# Fitting a nanobody to a histone-fold protein

A glutamate sits on a helix of our target, a CBF/NF-Y/archaeal histone domain-containing transcription factor, and the backbone of a nanobody loop hydrogen-bonds to it. Beside it lies a patch of hydrophobic side chains. All the structures and outcomes here are computed rather than measured, so real binding may differ.

The target: MYHDNSPSPRNPSNIQEREMIPIKLTDRLLPIANISKIMKKPIPPSAKISKDAKEIMQKAGSEFIAIVTCVAKEICASENRKTIVGEDLIRAMESLGMPQYADLTRKYFVKYKEGLQHPRNRRN

The starting nanobody: QVQLQESGGGLVQAGGSLRLSCAASGSIKTFINMGWYRQAPGKQRELVAVIGRIFKTEADSVKGRFTISRDNAKNTVYLQMDSLRPEDTAVYYCNALIHRNETPQYWGQGTQVTVSS

Folding the sequences together gives this model.
């Protein structure tokens, strides 16, 4: 009886090209080197990240920023403002069903704003 | 320039279904995202659903009842609306964000959805 279930050779570049329409150089993506640096932080130095894993994270991360920013722009415009602020992005995350990310981001944003009002390192 | 035309609105009883369509004059494969917003009388326009190349999601207020989808061959985005409630009564607008540098958001003219109790 035949039980050869060898997986097909994986070619991440070919899979992504088939599933994604080729997009011209004008379609801005986050730099792959910066994505790689972020991805490497939580793994052991001996572990590696495949090219296709880096590429899918680049594309997914770039699309995430675009979608959140698009929703934040509509919030900003509905309030007759022309400049997107951090609160608009946080509200966009809530509208998109990401309340845990929105809550975490709000906590960082409050601390960030406190740091701008009381810059400790500049005075010393 | 991109033109967006909504269709499929109308009057429906509570608990019923409608399917909205948004036909685009350009290839939606190249769009950054498309979505649906709604505006009820006296209220601000709010997000209903958004679809990109990789993600899609529906707003929490409609999740489980509404589903966004697209058909690239027809250059059309859909909003399937099930289990409709009177609170869903609004004008529904299609929106598209296309390429940066020349990137206005484009809006359709809207389609009325009225849900009677």

Numbering runs sequentially along each chain, without an antibody scheme. The glutamate is target E63, and its partners are binder R53, I54 and F55 in CDR2, the second binding loop. Nearby, binder N33 and V50 rest on target I67, while the framework's L47 covers target V71, S95 and L96.

Each variant carries substitutions in the nanobody and is compared with the parent, the best design so far.

## 1. K29R, V50R and R100M

Consider K29R, V50R and R100M together. Do they raise, lower or preserve predicted binding? They roughly preserve it, and the parent stays.

In CDR3, R100 hydrogen-bonds to the backbone of target T26 but sits near the like charge of target R28. Methionine gives up both. As the pose shifts, CDR1 position 29 gains contact with target M20 and P22, position 50 moves from target I67 to L96, and binder I32 meets target E63. The gains and losses may cancel.

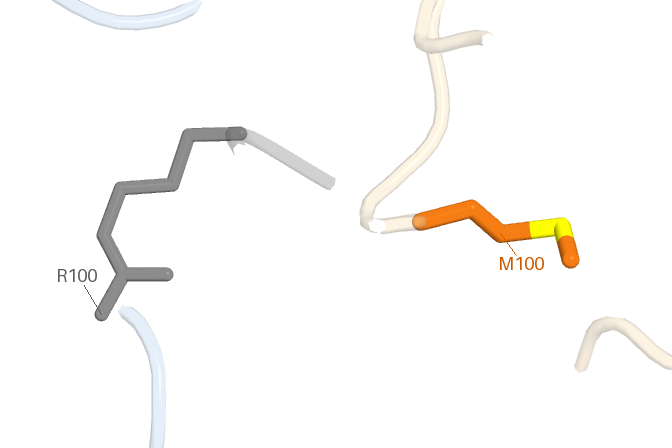
R100M with the old binder laid onto the new pose, the old side chain gray and the new orange; target residues, blue in other close-ups, are too distant to draw. Dashes in these pictures mark polar contacts in a single prediction; the description keeps to bonds found in a majority of the models.

## 2. I54Y and A59T

Tighter or looser binding after I54Y and A59T? Looser, by prediction, so both are dropped.

I54 lies against target K59, A60 and E63, while binder A59 grazes target S95. Both replacements are larger and carry a hydroxyl, so either might fit poorly, but the variant has no reliable pose to tell us which.

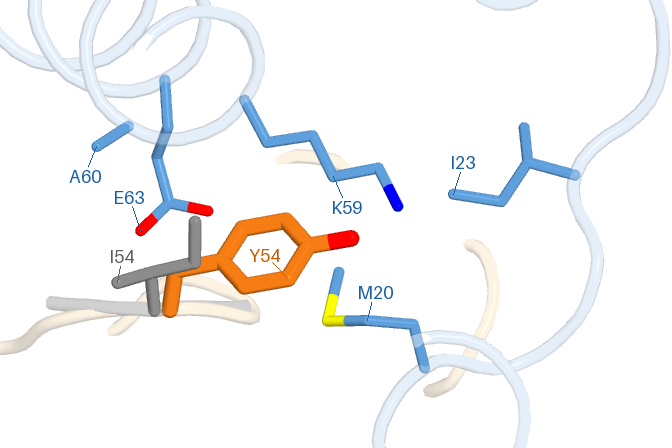
I54Y laid onto the parent's pose, near target K59, A60 and E63.

## 3. A59D

Suppose we introduce A59D. What happens to binding? It is predicted to decrease, and alanine stays.

The light touch on target S95 gives way to an uncertain pose. Aspartate is costly to pull away from water, which may make it a poor fit at this edge of the interface.

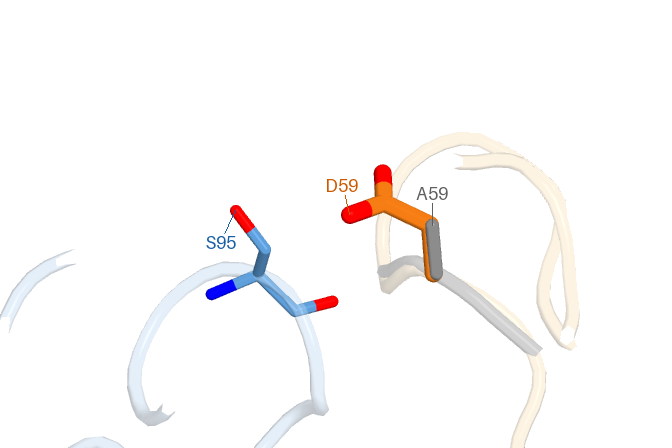
A59D laid onto the parent's pose, beside target S95.

## 4. F55Y

Does the F55Y variant outperform the parent? No, it is predicted to underperform and is set aside.

F55 nestles among target A60, E63, F64 and I67. Tyrosine adds only a hydroxyl, yet the binder can no longer be placed with confidence. This largely nonpolar spot may offer that group neither room nor a partner.

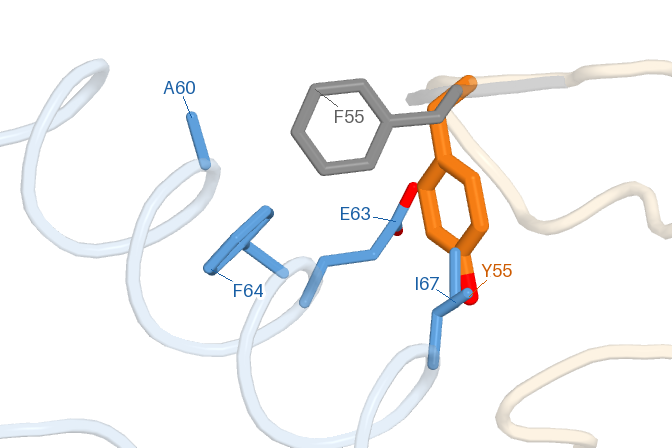
F55Y on the parent's pose, with target A60, E63, F64 and I67.

## 5. T57I

Take T57I. Does it raise, lower or preserve binding? Computed binding is about the same, so the parent stands.

Threonine and isoleucine both lean on target L96 from CDR2. The pose shifts and binder R100 leaves the vicinity of target R28, but the greasier side chain finds no new partner.

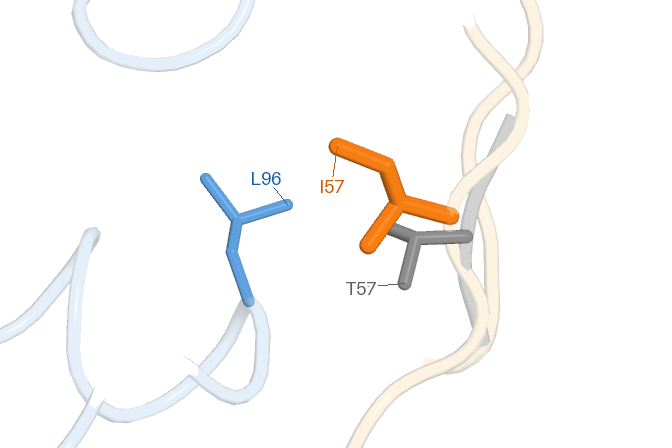
T57I beside target L96.

## 6. I32P and E58N

Tighter or looser after I32P and E58N? Tighter in the prediction, and this variant becomes the parent.

In CDR1, I32 only skims target A66, whereas proline settles against target I23. In CDR2, E58 has no steady partner, while asparagine brushes target L96 and G97. The shifted pose also brings binder V50 onto target L96. Proline may stiffen its loop helpfully, but neither substitution can be credited alone.

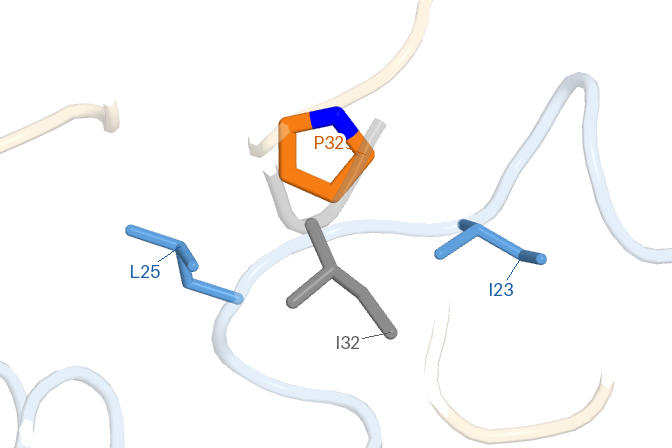
I32P near target I23 and L25, with the old binder laid onto the new pose.

## 7. R53Y

What happens to binding if we introduce R53Y? Predicted binding falls sharply, and arginine stays.

R53 bonds to target E63 through its backbone, which tyrosine could also do, yet no dependable pose emerges. That contact doesn't explain the loss, though arginine's charge or flexibility may matter near an acidic residue.

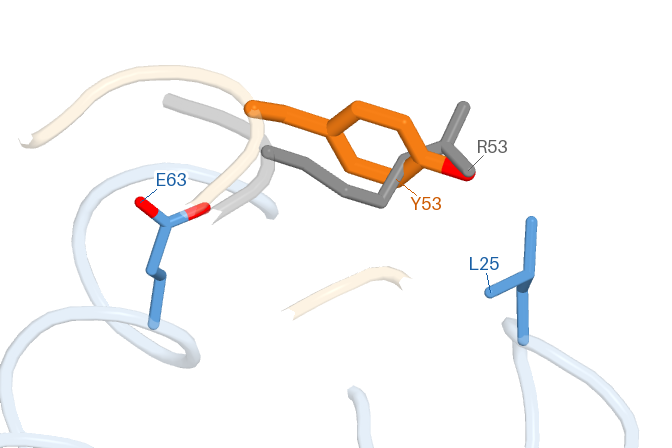
R53Y with target L25 and E63.

## 8. F55T and Y106I

Is it fair to say that F55T with Y106I beats the parent? No, it is predicted to do far worse, and neither is kept.

F55 lies against target E63, F64 and I67, while Y106 in CDR3 has no lasting contact. The variant's placement is unclear. Putting small, polar threonine on a hydrophobic patch is the likelier cause, though Y106I could contribute.

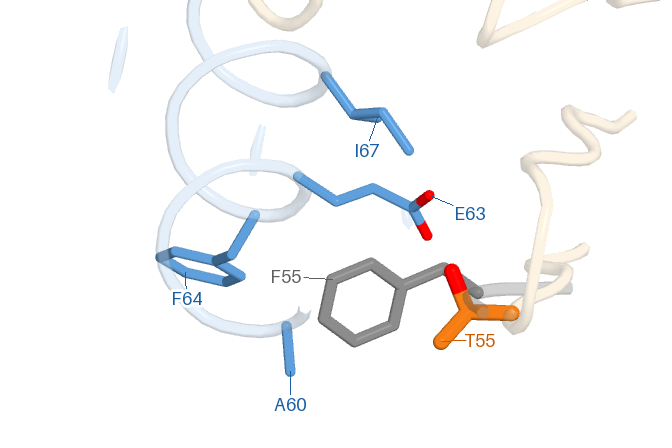
F55T on the parent's pose, with target A60, E63, F64 and I67.

## 9. I28P

Consider I28P. Does binding rise, fall or hold? It is predicted to fall steeply, so the parent remains.

I28 in CDR1 hardly reaches target I21, too little contact to explain why the variant lacks a convincing pose. Proline restricts the backbone and removes an amide hydrogen, so it may distort this part of the loop.

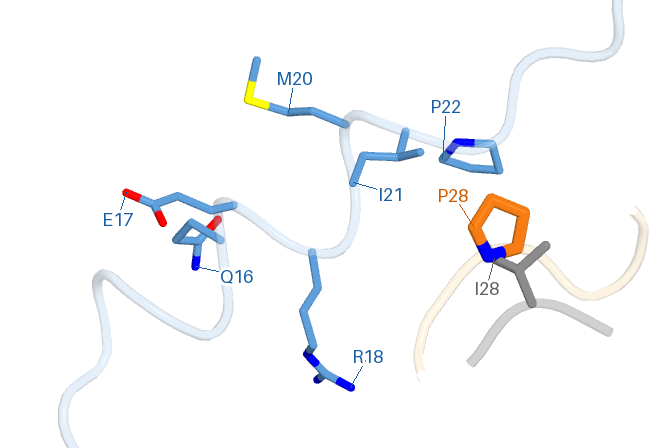
I28P near target residues including M20, I21 and P22.

## 10. I54E and F55E

Tighter or looser after I54E and F55E? Much looser, as modelled, and both are discarded.

Together, I54 and F55 cover the target helix from K59 to I67. The variant finds no clear seat, plausibly because it replaces that nonpolar cover with negative charges right beside target E63.

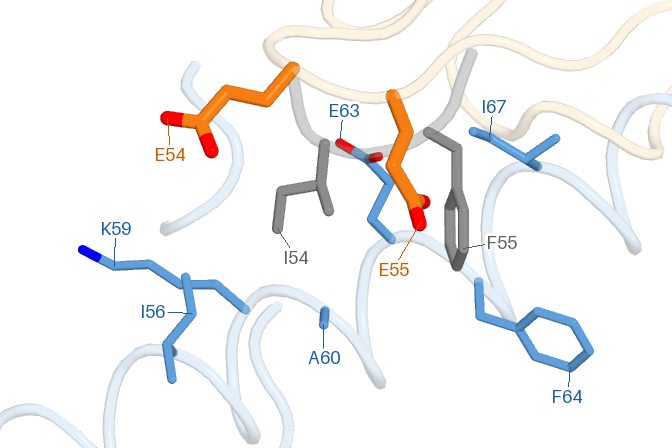
I54E and F55E on the parent's pose, with target K59, A60, E63, F64 and I67.

## 11. F31S, N33S and V50I

Say we introduce F31S, N33S and V50I. What happens to binding? It is expected to drop a long way, so the parent stays.

N33 and V50 both meet target I67, and V50 also meets target L96. F31 has no steady target partner but might support CDR1. Without a trustworthy pose, lost packing, crowding and a reshaped loop all remain possible.

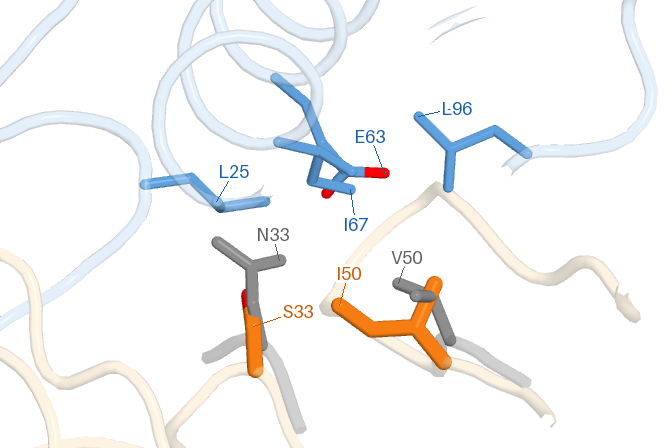
V50I and N33S on the parent's pose, with target L25, E63, I67 and L96.

## 12. P32S and R53Y

Does the variant with P32S and R53Y outperform the parent? No, its predicted binding is far weaker, and it is dropped.

It replaces both the proline resting on target I23 and the arginine whose backbone bonds to target E63, and its pose is unresolved. R53Y alone already brings a large loss, so we learn little about serine.

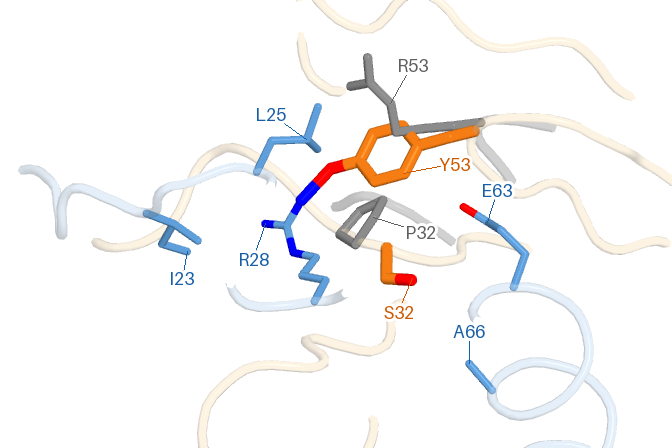
R53Y and P32S with target I23, L25, R28, E63 and A66.

## 13. I98R

Take I98R. Does it raise, lower or preserve binding? It greatly lowers predicted binding, and isoleucine stays.

I98 in CDR3 lightly touches target C70 and K73. Arginine could bring a positive charge close to that lysine, although the variant's pose is too uncertain to confirm repulsion.

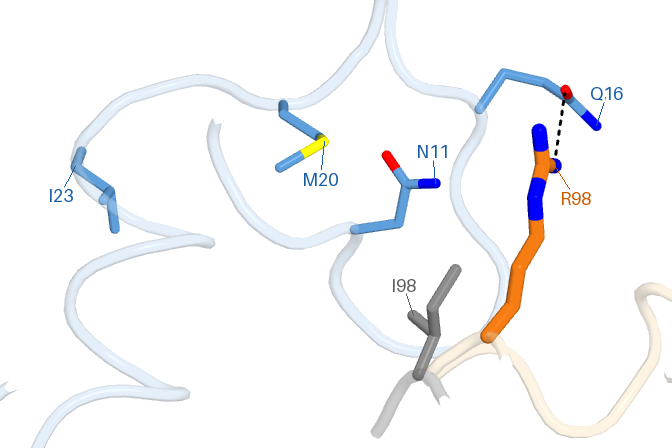
I98R with target N11, Q16, M20 and I23.

## 14. S27Y and G52I

Tighter or looser after S27Y and G52I? Far looser, by computation, so neither goes forward.

S27 in CDR1 makes no stable contact, while G52 just reaches target E63, next to the hydrogen-bonding stretch of CDR2. The variant cannot be placed reliably. A branched side chain in place of glycine may crowd that stretch, though S27Y is not ruled out.

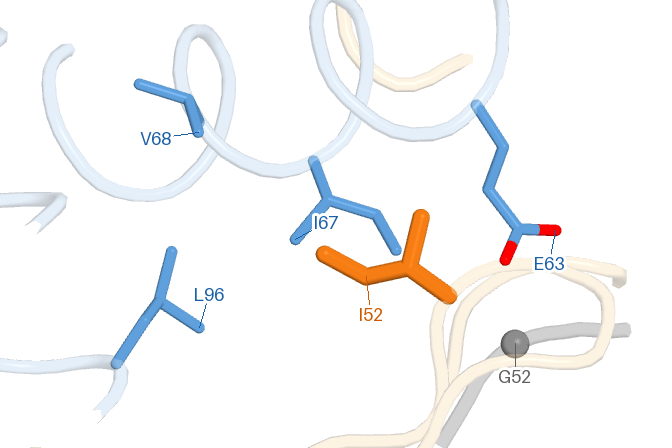
G52I on the parent's pose, with target E63, I67, V68 and L96.

## 15. T57F

Suppose we introduce T57F. What happens to binding? Predicted binding increases greatly, making this the new parent.

T57 touches target L96 and hydrogen-bonds to its backbone. Phenylalanine gives up that bond but spreads across target F64, I67, L96 and M98. In the adjusted pose, binder K63 reaches target G97, and binder F55 leaves target I67. The ring probably fills a hydrophobic hollow that isoleucine, tried on an earlier parent, is too short to span.

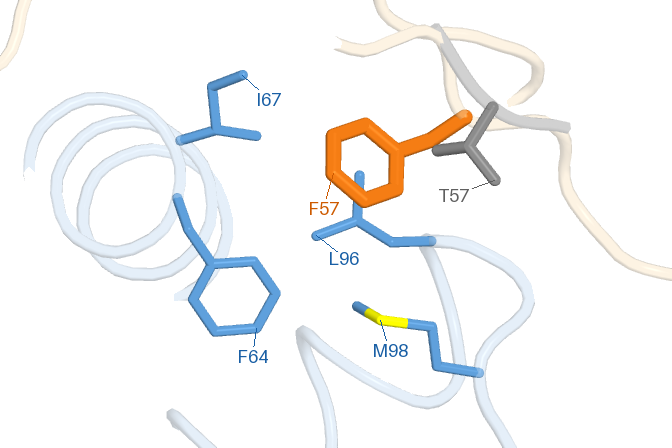
T57F with target F64, I67, L96 and M98.

## 16. I28L and T103L

Is it fair to say that I28L with T103L beats the parent? No, the two are predicted to be on par, and the parent stays.

Position 28 trades packing on target M20 for a glancing touch on target I23. Position 103 in CDR3 loses faint contacts with target Q16, E19 and K73. The pose shifts, parting binder R53 from target L25 and binder H99 from target R28, so these contacts appear dispensable.

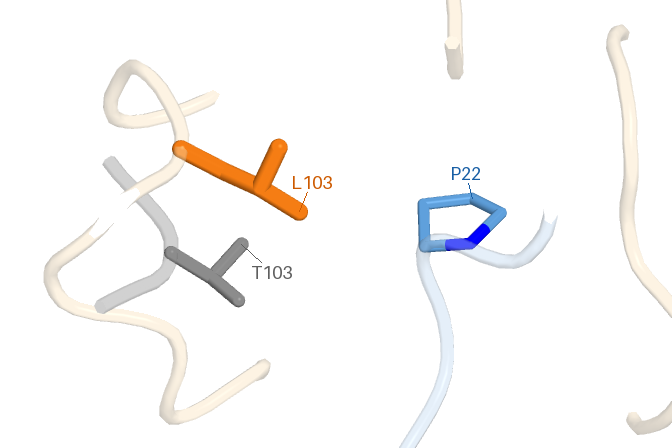
T103L near target P22, with the old binder laid onto the new pose.

## 17. N33F, F55L and Y106N

Consider N33F, F55L and Y106N. Do they raise, lower or preserve binding? They raise predicted binding, and all are carried forward.

N33 rests only on target I67, whereas phenylalanine lies along target E63, A66, I67 and C70. L55 keeps the backbone bond to target E63 and exchanges target A60 for F64. Position 106 loses a faint touch on target Q16.

As the pose moves, binder Y37 gains a hydrogen bond to target E74, while binder R53, I54 and H99 lose their packing on target L25, E63 and R28, respectively. The new ring's broad contact is a plausible source of the gain, but no variant isolates it.

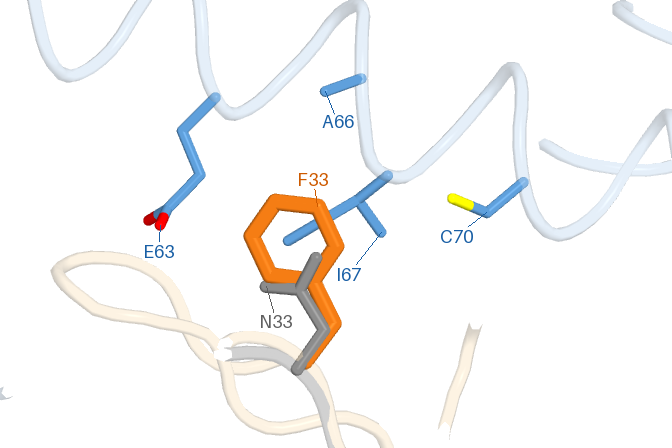
N33F with target E63, A66, I67 and C70, the old binder laid onto the new pose.

## 18. F33Y and I98V

Tighter or looser after F33Y and I98V? Looser in the prediction, so the parent is kept.

Tyrosine retains target E63, A66 and I67 but loses C70. The backbone bond from binder I98 to target K73 gives way to valine's slight contact with target C70 and K73. The shifted pose also breaks binder Y37's bond to target E74 and lifts binder H99 off target C70. Either substitution could be responsible.

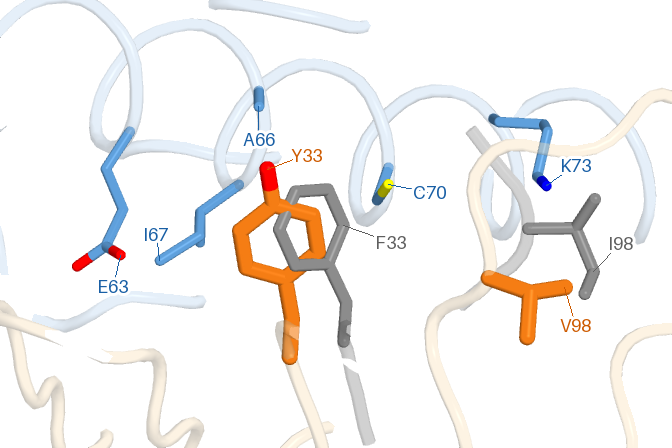
F33Y and I98V with target E63, A66, I67, C70 and K73.

## What this target wants

The best design is variant 17, which carries I32P, N33F, F55L, T57F, E58N and Y106N. It is predicted to bind far better than the start, with a confidently modelled interface.

Its sequence: QVQLQESGGGLVQAGGSLRLSCAASGSIKTFPFMGWYRQAPGKQRELVAVIGRILKFNADSVKGRFTISRDNAKNTVYLQMDSLRPEDTAVYYCNALIHRNETPQNWGQGTQVTVSS

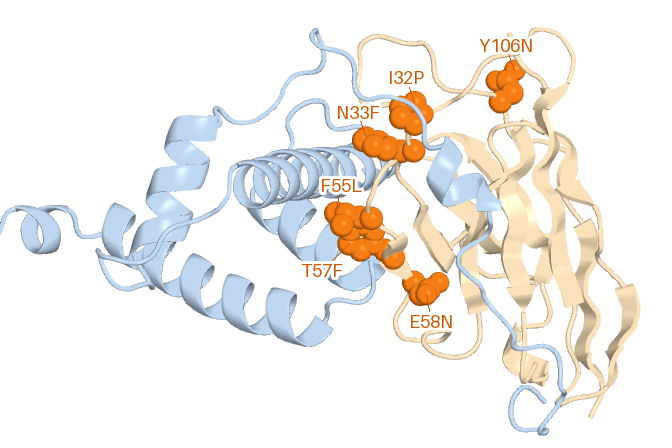
The final complex, with the target pale blue, the binder pale orange and side chains that differ from the start as orange spheres.

The predictions favor hydrophobic cover around a polar anchor. The backbone of binder positions 53 to 55 holds target E63, with arginine at 53, which now forms a salt bridge to target D27, and nonpolar side chains at 54 and 55. Phenylalanine at binder position 57, against target F64, I67, L96 and M98, is the clearest single gain. Binder P32 and F33 are favored too, though only as parts of combinations. Around them, binder L47 and V50 extend the nonpolar cover, while Y37 and the backbone of I98 hydrogen-bond to target E74 and K73, respectively.

On the binder, the predictions disfavor tyrosine at 53 or 55, aspartate at 59, proline at 28 and arginine at 98. With less certainty, since the substitutions come in groups, they also argue against bulk at 52 and polar or acidic side chains at 54 and 55.